User: The target is an HTH arsR-type domain-containing protein from Leuconostoc. Its site is a mostly helical surface that mixes hydrophobic and charged side chains.

Target sequence: MDQKLIIETEKIFKLLGNKQRLTILVLLRAHEYTVSEIIDILDMEQSAVSHQLKLLREAQLVQPKREGRKVVYALSDSHVLTLLKNAMDHVEHRLENDI

Starting minibinder, 77 residues: MTAFQYIKKFINEAEFNAGLRSRLRVLEARGEGDSPRAKELRRQMEKIAKAAVKTVKQYAKAADEEEARAAGIPPNQ

This is the structural model for those sequences.
């Protein structure tokens, strides 16, 4: 169990190491969107958005939800964005100190 | 603003909206989902969601320009 936890945690950090996936996660923290809306907002190719959403869904970071005839994506877990914010605070601190 | 400042602003807008959503869910659980306060929260959430969309587009533009400068390519040829 503990070894699996470490392996799954490594996978989460690898997923977060992609600017497109990070941007999608933050967008979905703000609001729920369809794939088409994500494509239009981020000006990404459909295949790229679908691929990134598949990876995020498989990691249980996002989930599809049916709303009427359409499917929207929503954030499954807010903890990942707290992690991102902490990492960005650290980077900002380093850049300020390198002045 | 730099790309880093835009993505930080984007994250802050998303977190603010998540806080509003949490407040709205409390009202809905009390049976107050159609109250004036709940309607105002929904209006605020829509406004902030629109602002977040604008901010992420500004991030993308700033990020592209910074990558071009780092590679020695003028951002507009």
């Amino acid at each position: 169990m503990d070894q699996k936890l470490i392996i799954e945690t490594e996978k989460i950090f690898k997923l977060l190491g992609n600017k497109q996936r990070l941007t999608i996660l933050v967008l979905l923290r703000a609001h729920e969107y369809t794939v088409s809306e994500i494509i239009d907002i981020l000006d990404m190719e459909q295949s790229a958005v679908s691929h990134q959403l598949k990876l995020l869904r498989e990691a249980q970071l996002v989930q599809p939800k049916r709303e009427g005839r359409k499917v929207v994506y929503a954030l499954s877990d807010s903890h990942v964005l707290t992690l991102l914010k902490n990492a960005m605070d650290h980077v900002e601190h380093r850049l300020e100190n390198d002045i | 603003m730099t790309a880093f400042q835009y993505i930080k602003k984007f994250i802050n807008e998303a977190e603010f909206n998540a806080g509003l959503r949490s407040r709205l869910r409390v009202l809905e659980a009390r049976g107050e989902g159609d109250s004036p306060r709940a309607k105002e929260l929904r209006r605020q959430m829509e406004k902030i969601a629109k602002a977040a969309v604008k901010t992420v587009k500004q991030y993308a533009k700033a990020a592209d320009e910074e990558e071009a400068r780092a590679a020695g390519i003028p951002p507009n040829q």

How do the two meet?

Model: The binder's first helix lies against target residues including Val26, Arg29, Ala30, Met88 and Glu92. Its second helix reaches the target's Lys19, Ile41 and Leu42, as well as His31 in a loop. All structures and outcomes here are computed predictions, untested by experiment.

User: In the binder's second helix, Ala52 only grazes target Ala30. What does Ala52Ile do?

Model: Predicted binding is weaker. The design has no reliable placement on the target, so contacts cannot explain the loss, though a branched side chain may be too bulky here.

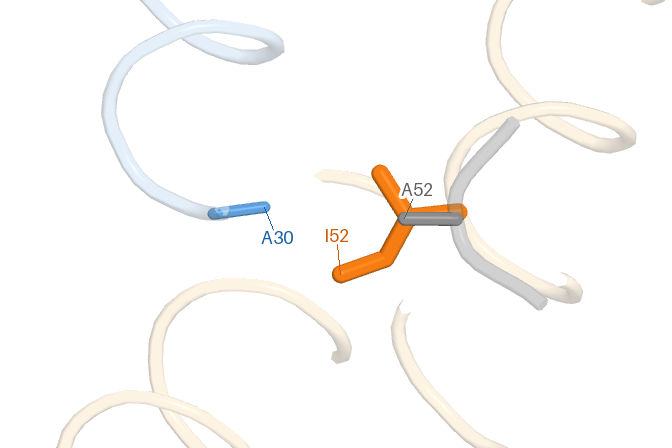
Ala52Ile beside target Ala30, with the old side chain gray, the new one orange and target residues blue. Dashes in these pictures mark polar contacts in a single prediction; the text counts only contacts that most of the models share.

User: Further along that helix, Tyr59 brushes target Lys19 and Thr23. What about Tyr59Phe?

Model: The modelled interface deteriorates relative to the start, and the binder's position becomes uncertain. Only a hydroxyl is removed, which suggests that a polar tip suits these polar neighbours.

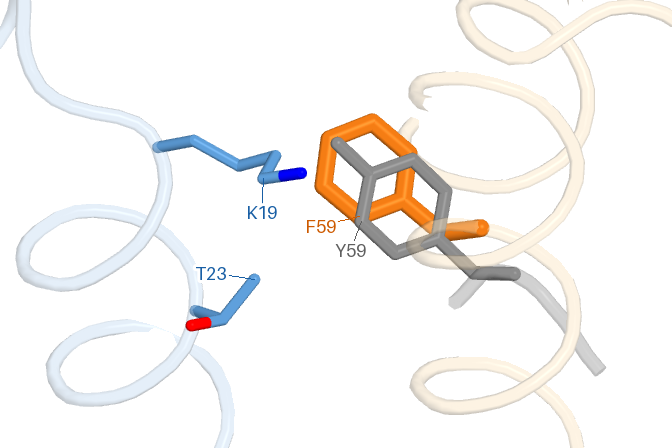
Tyr59Phe with target Lys19 and Thr23.

User: In the first helix, Phe4 rests against target Met88, Val91 and Glu92. How does Phe4Asn fare?

Model: Predicted binding is far weaker, with no dependable bound arrangement. A small polar amide probably cannot replace a ring covering hydrophobic methionine and valine side chains.

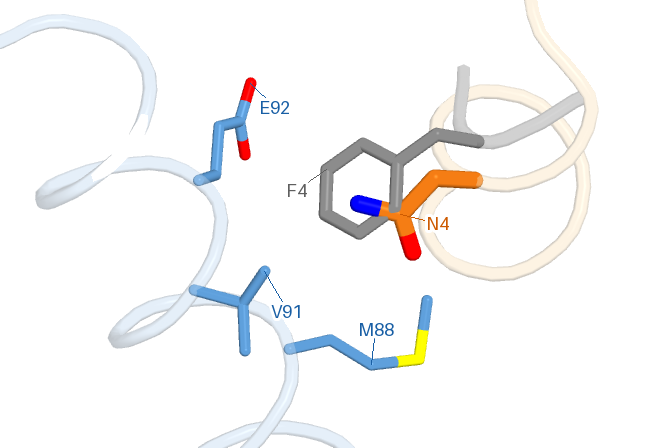
Phe4Asn with target Met88, Val91 and Glu92.

User: And Phe4Leu, facing those same residues?

Model: Here too the modelled interface deteriorates sharply, leaving no trustworthy contacts. Leucine is hydrophobic, so the patch seems to need the ring's size or flat shape as well.

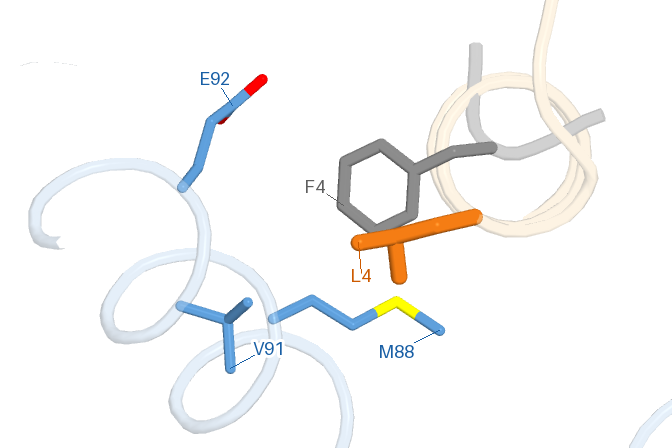
Phe4Leu beside target Met88, Val91 and Glu92.

User: Phe10, also in the first helix, sits on target Val26 and Leu27. What happens with Phe10Ile?

Model: Predicted binding is much weaker, and no clear docking emerges. Isoleucine branches next to the backbone, which may suit both the helix and this surface poorly. The start remains the best design so far.

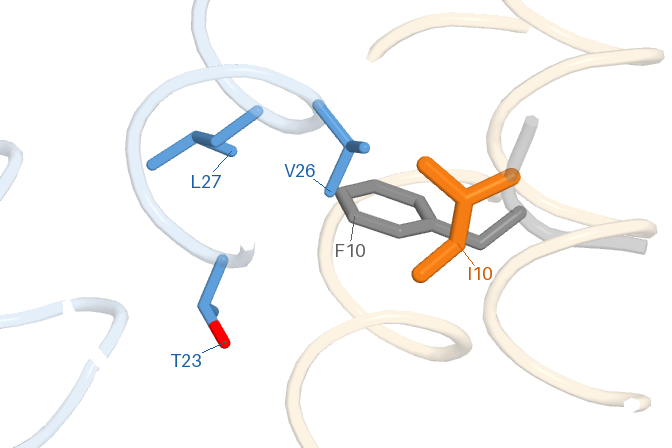
Phe10Ile with target Thr23, Val26 and Leu27.

User: Next to it, binder Ile11 contacts target Val26, Leu84 and Met88. What does Ile11Leu give?

Model: The modelled interface improves. Leu11 touches target Val26 and Lys85, while binder Ile7 loses contact with target Met88. Moving the branch away from the backbone may give a better fit and favor the helix. This substitution is carried forward.

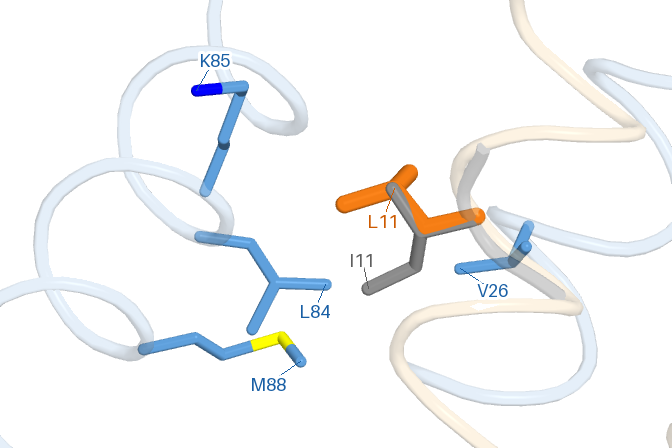
Ile11Leu among target Val26, Leu84, Lys85 and Met88.

User: Ala49, in the second helix, lies against the target's loop residue His31. How does adding Ala49His compare?

Model: It makes predicted binding weaker. His49 instead meets target Tyr33 and hydrogen bonds to it. That bond may not repay the cost of fitting a larger, polar group beside the loop.

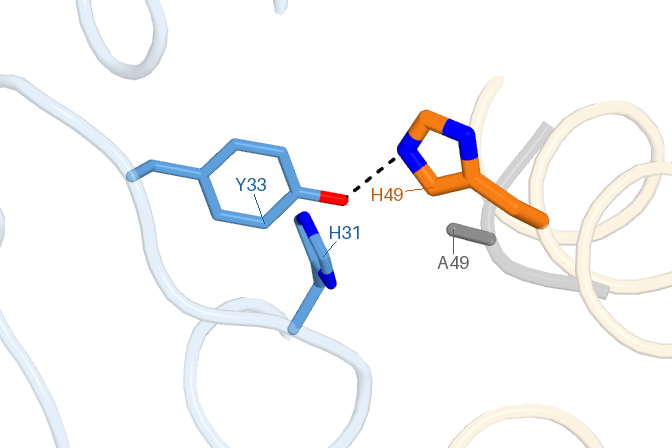
Ala49His with target His31 and Tyr33.

User: In the Leu11 design, binder Phe4 touches target Met88 and Glu92. What about Phe4Ile?

Model: The modelled interface deteriorates greatly, and the binder cannot be placed with confidence. Like leucine, isoleucine presumably lacks the broad face this spot takes.

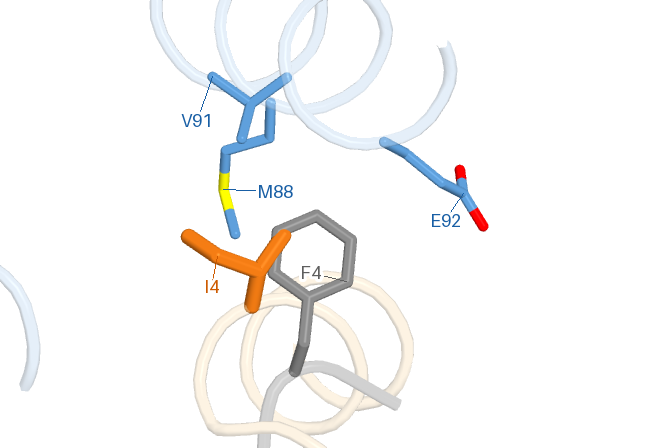
Phe4Ile with target Met88, Val91 and Glu92.

User: Ala60, in the second helix, has no consistent contact with the target. What does Ala60Leu do?

Model: Predicted binding is stronger. Leu60 reaches target Leu42, probably covering hydrophobic surface that alanine is too short to meet. The best design so far now carries Ile11Leu and Ala60Leu.

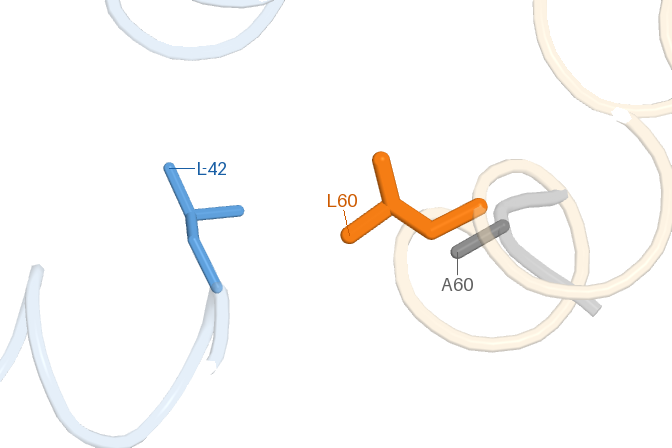
Ala60Leu beside target Leu42.

User: In the first helix, Glu15 lies along target Arg29 and forms a salt bridge with it. How does Glu15Asp fare?

Model: The modelled interface deteriorates. Asp15 keeps the salt bridge but loses the packing, although binder Ile7 regains target Met88. Glutamate's extra methylene apparently lets it rest against the arginine while pairing with its charge.

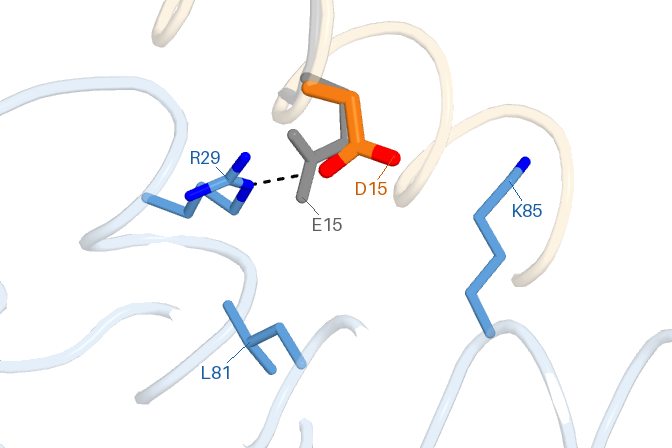
Glu15Asp with target Arg29, Leu81 and Lys85.

User: Binder Leu11 touches target Val26 and Lys85. What happens with Leu11Met?

Model: Predicted binding is weaker. Met11 keeps both partners and adds target Leu84 and Met88, and binder Ile7 also meets Met88. However, packing is lost between binder Lys8 and target Met88, and between binder Glu15 and target Arg29. The longer, more flexible chain may gain its contacts at its neighbours' expense.

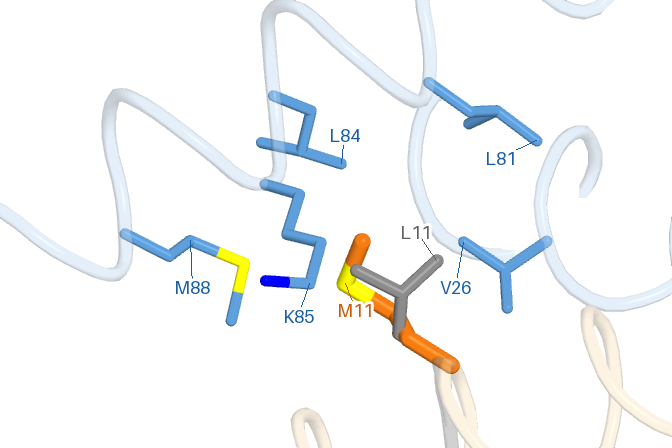
Leu11Met among target Val26, Leu81, Leu84, Lys85 and Met88.

User: With Leu11 and Leu60 in the binder, Phe4 covers target Met88, Val91 and Glu92. What does Phe4Ile do in this setting?

Model: Predicted binding is again far weaker. Ile4 only skims target Met88, and a new contact from binder Ile7 to that residue does not compensate. This supports the idea that the ring's reach matters.

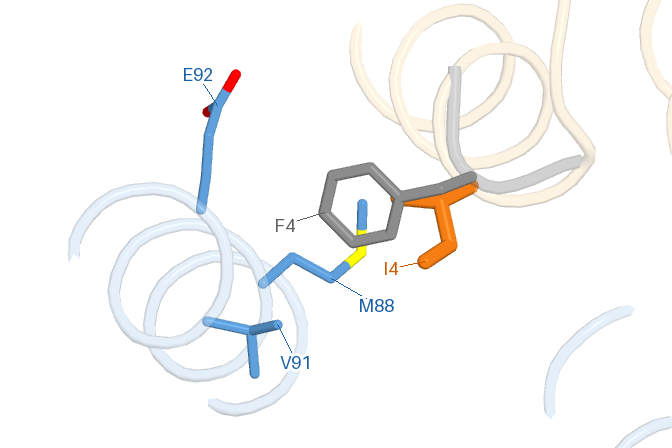
Phe4Ile near target Met88, Val91 and Glu92.

User: And Phe10Leu, where the ring rests on target Val26 and Leu27?

Model: The modelled interface deteriorates. Leu10 holds only Val26 of that pair, binder Ala14 loses target Val26, and binder Val56 shifts from target Leu42 to Thr23. The smaller side chain seems to unsettle packing along both binder helices.

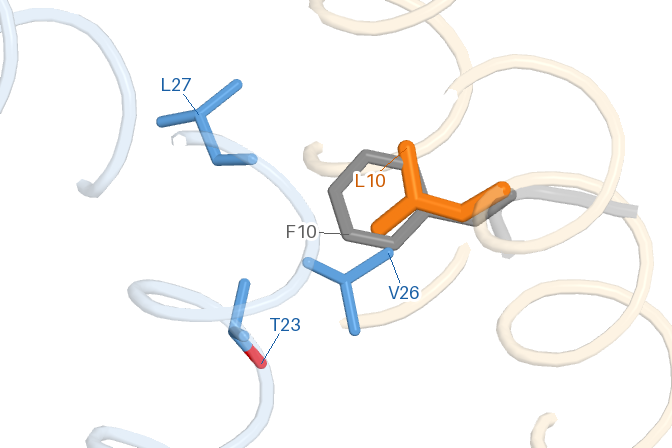
Phe10Leu with target Thr23, Val26 and Leu27.

User: What about Leu11Lys, at the position touching target Val26 and Lys85?

Model: Predicted binding becomes much weaker, with no convincing bound structure. The likely cause is a positive charge placed in a largely hydrophobic spot, close to the target's positive Arg29 and Lys85.

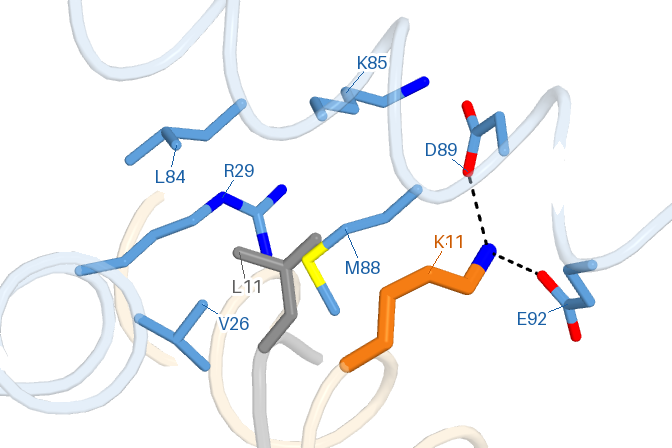
Leu11Lys among target Val26, Arg29, Leu84, Lys85 and Met88.

User: In the second helix, Val56 leans on target Leu42. How does Val56Ala fare?

Model: The modelled interface improves. Ala56 only brushes target Thr23 and Leu27, and binder Leu60 leaves target Leu42. Yet binder Ile7, Phe10 and Leu11 gain contacts with target Met88, Thr23 and Leu81, respectively. Removing bulk may let the first helix settle closer. Val56Ala joins Ile11Leu and Ala60Leu in the best design so far.

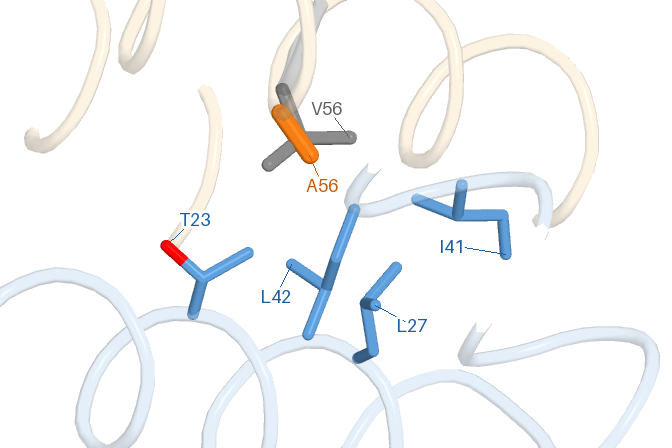
Val56Ala with target Thr23, Leu27, Ile41 and Leu42.

User: Binder Phe10 now spans target Thr23, Val26 and Leu27. What does Phe10Leu do here?

Model: Predicted binding is about the same. Leu10 touches only target Val26, but binder Ala56 now presses on target Leu27 and binder Leu60 returns to target Leu42. These contacts may offset the missing ring, so a substitution's cost can depend on its neighbours. Phe10 is retained.

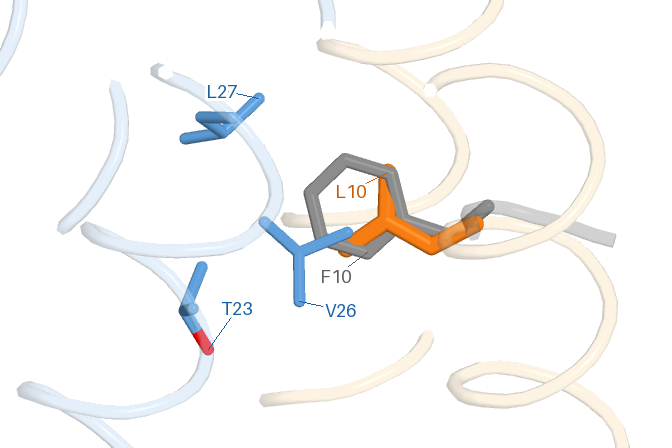
Phe10Leu beside target Thr23, Val26 and Leu27.

User: Val53, in the second helix, contacts target Ile41. What about Val53Ile?

Model: The modelled interface is neither clearly better nor worse. Ile53 keeps target Ile41 and adds Tyr33, so there appears to be room for an extra methyl group but little reward. The binder keeps Val53.

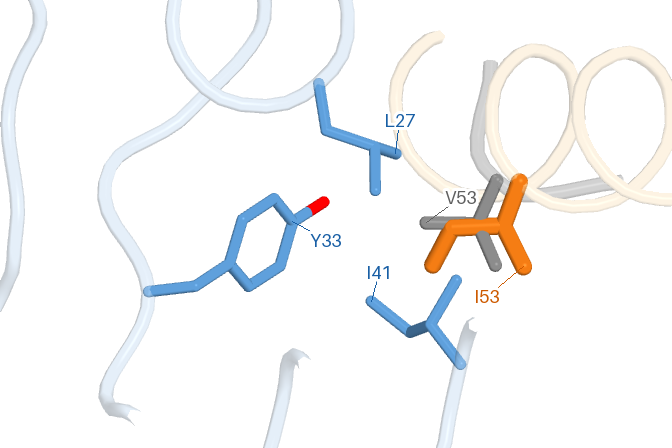
Val53Ile with target Leu27, Tyr33 and Ile41.

User: In the first helix, Asn17 touches target Ala30 and hydrogen bonds to its backbone. What happens with Asn17Tyr?

Model: Predicted binding is far weaker. Tyr17 lies against target Ala30 and His31 without that hydrogen bond. Binder Arg21 also loses its bond to the backbone of target Arg29, while binder Ile7 and Ala49 lose target Met88 and His31, respectively. The bulky ring probably disrupts a closely fitted polar network.

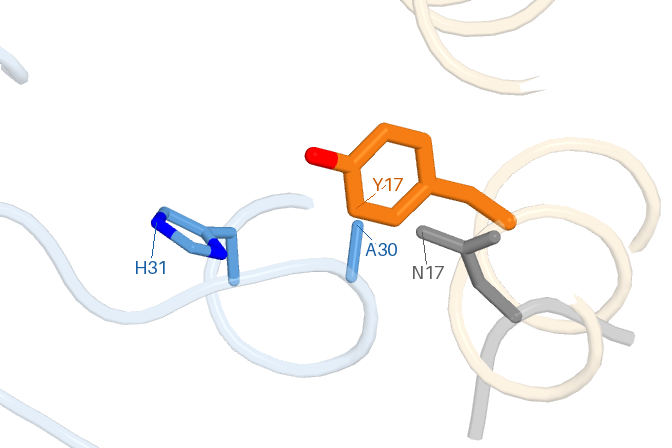
Asn17Tyr with target Ala30 and His31.

User: Which design is best overall?

Model: The one combining Ile11Leu, Val56Ala and Ala60Leu. Its predicted binding is far stronger than that of the start, and its interface is modelled with confidence.

Its sequence is: MTAFQYIKKFLNEAEFNAGLRSRLRVLEARGEGDSPRAKELRRQMEKIAKAAVKTAKQYLKAADEEEARAAGIPPNQ

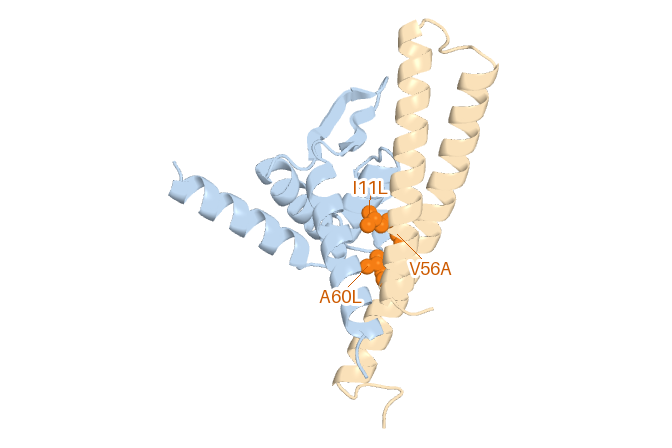
The whole final complex, with the target pale blue, the binder pale orange and the side chains from Ile11Leu, Val56Ala and Ala60Leu as orange spheres.

User: What does this target want from a binder?

Model: The predictions favor a first helix with well-fitted hydrophobic side chains. Binder position 4 does best with phenylalanine against target Met88 and Glu92. Position 11 prefers leucine, facing target Val26, Leu81 and Lys85, over isoleucine or methionine. Phenylalanine is the safer choice at position 10, over target Val26 and Leu27, with leucine matching it only in the Ala56 design.

They also favor polar groups of the right length: binder Glu15 against target Arg29, and binder Asn17 bonded to the backbone of target Ala30. Salt bridges link binder Lys8 to target Glu92 and binder Asp64 and Glu67 to target Lys19, though no substitution tests them.

On the second helix, the predictions favor alanine at 49, 52 and 56, and valine or isoleucine at 53. Tyrosine is preferred at 59 and leucine at 60, both of which meet target Lys19 in the best design.

The changes to avoid most, by predicted binding, are losing the ring at binder position 4, isoleucine at 10, lysine at 11 and tyrosine at 17. Extra contacts at one position are not enough if the neighbouring side chains lose their fit.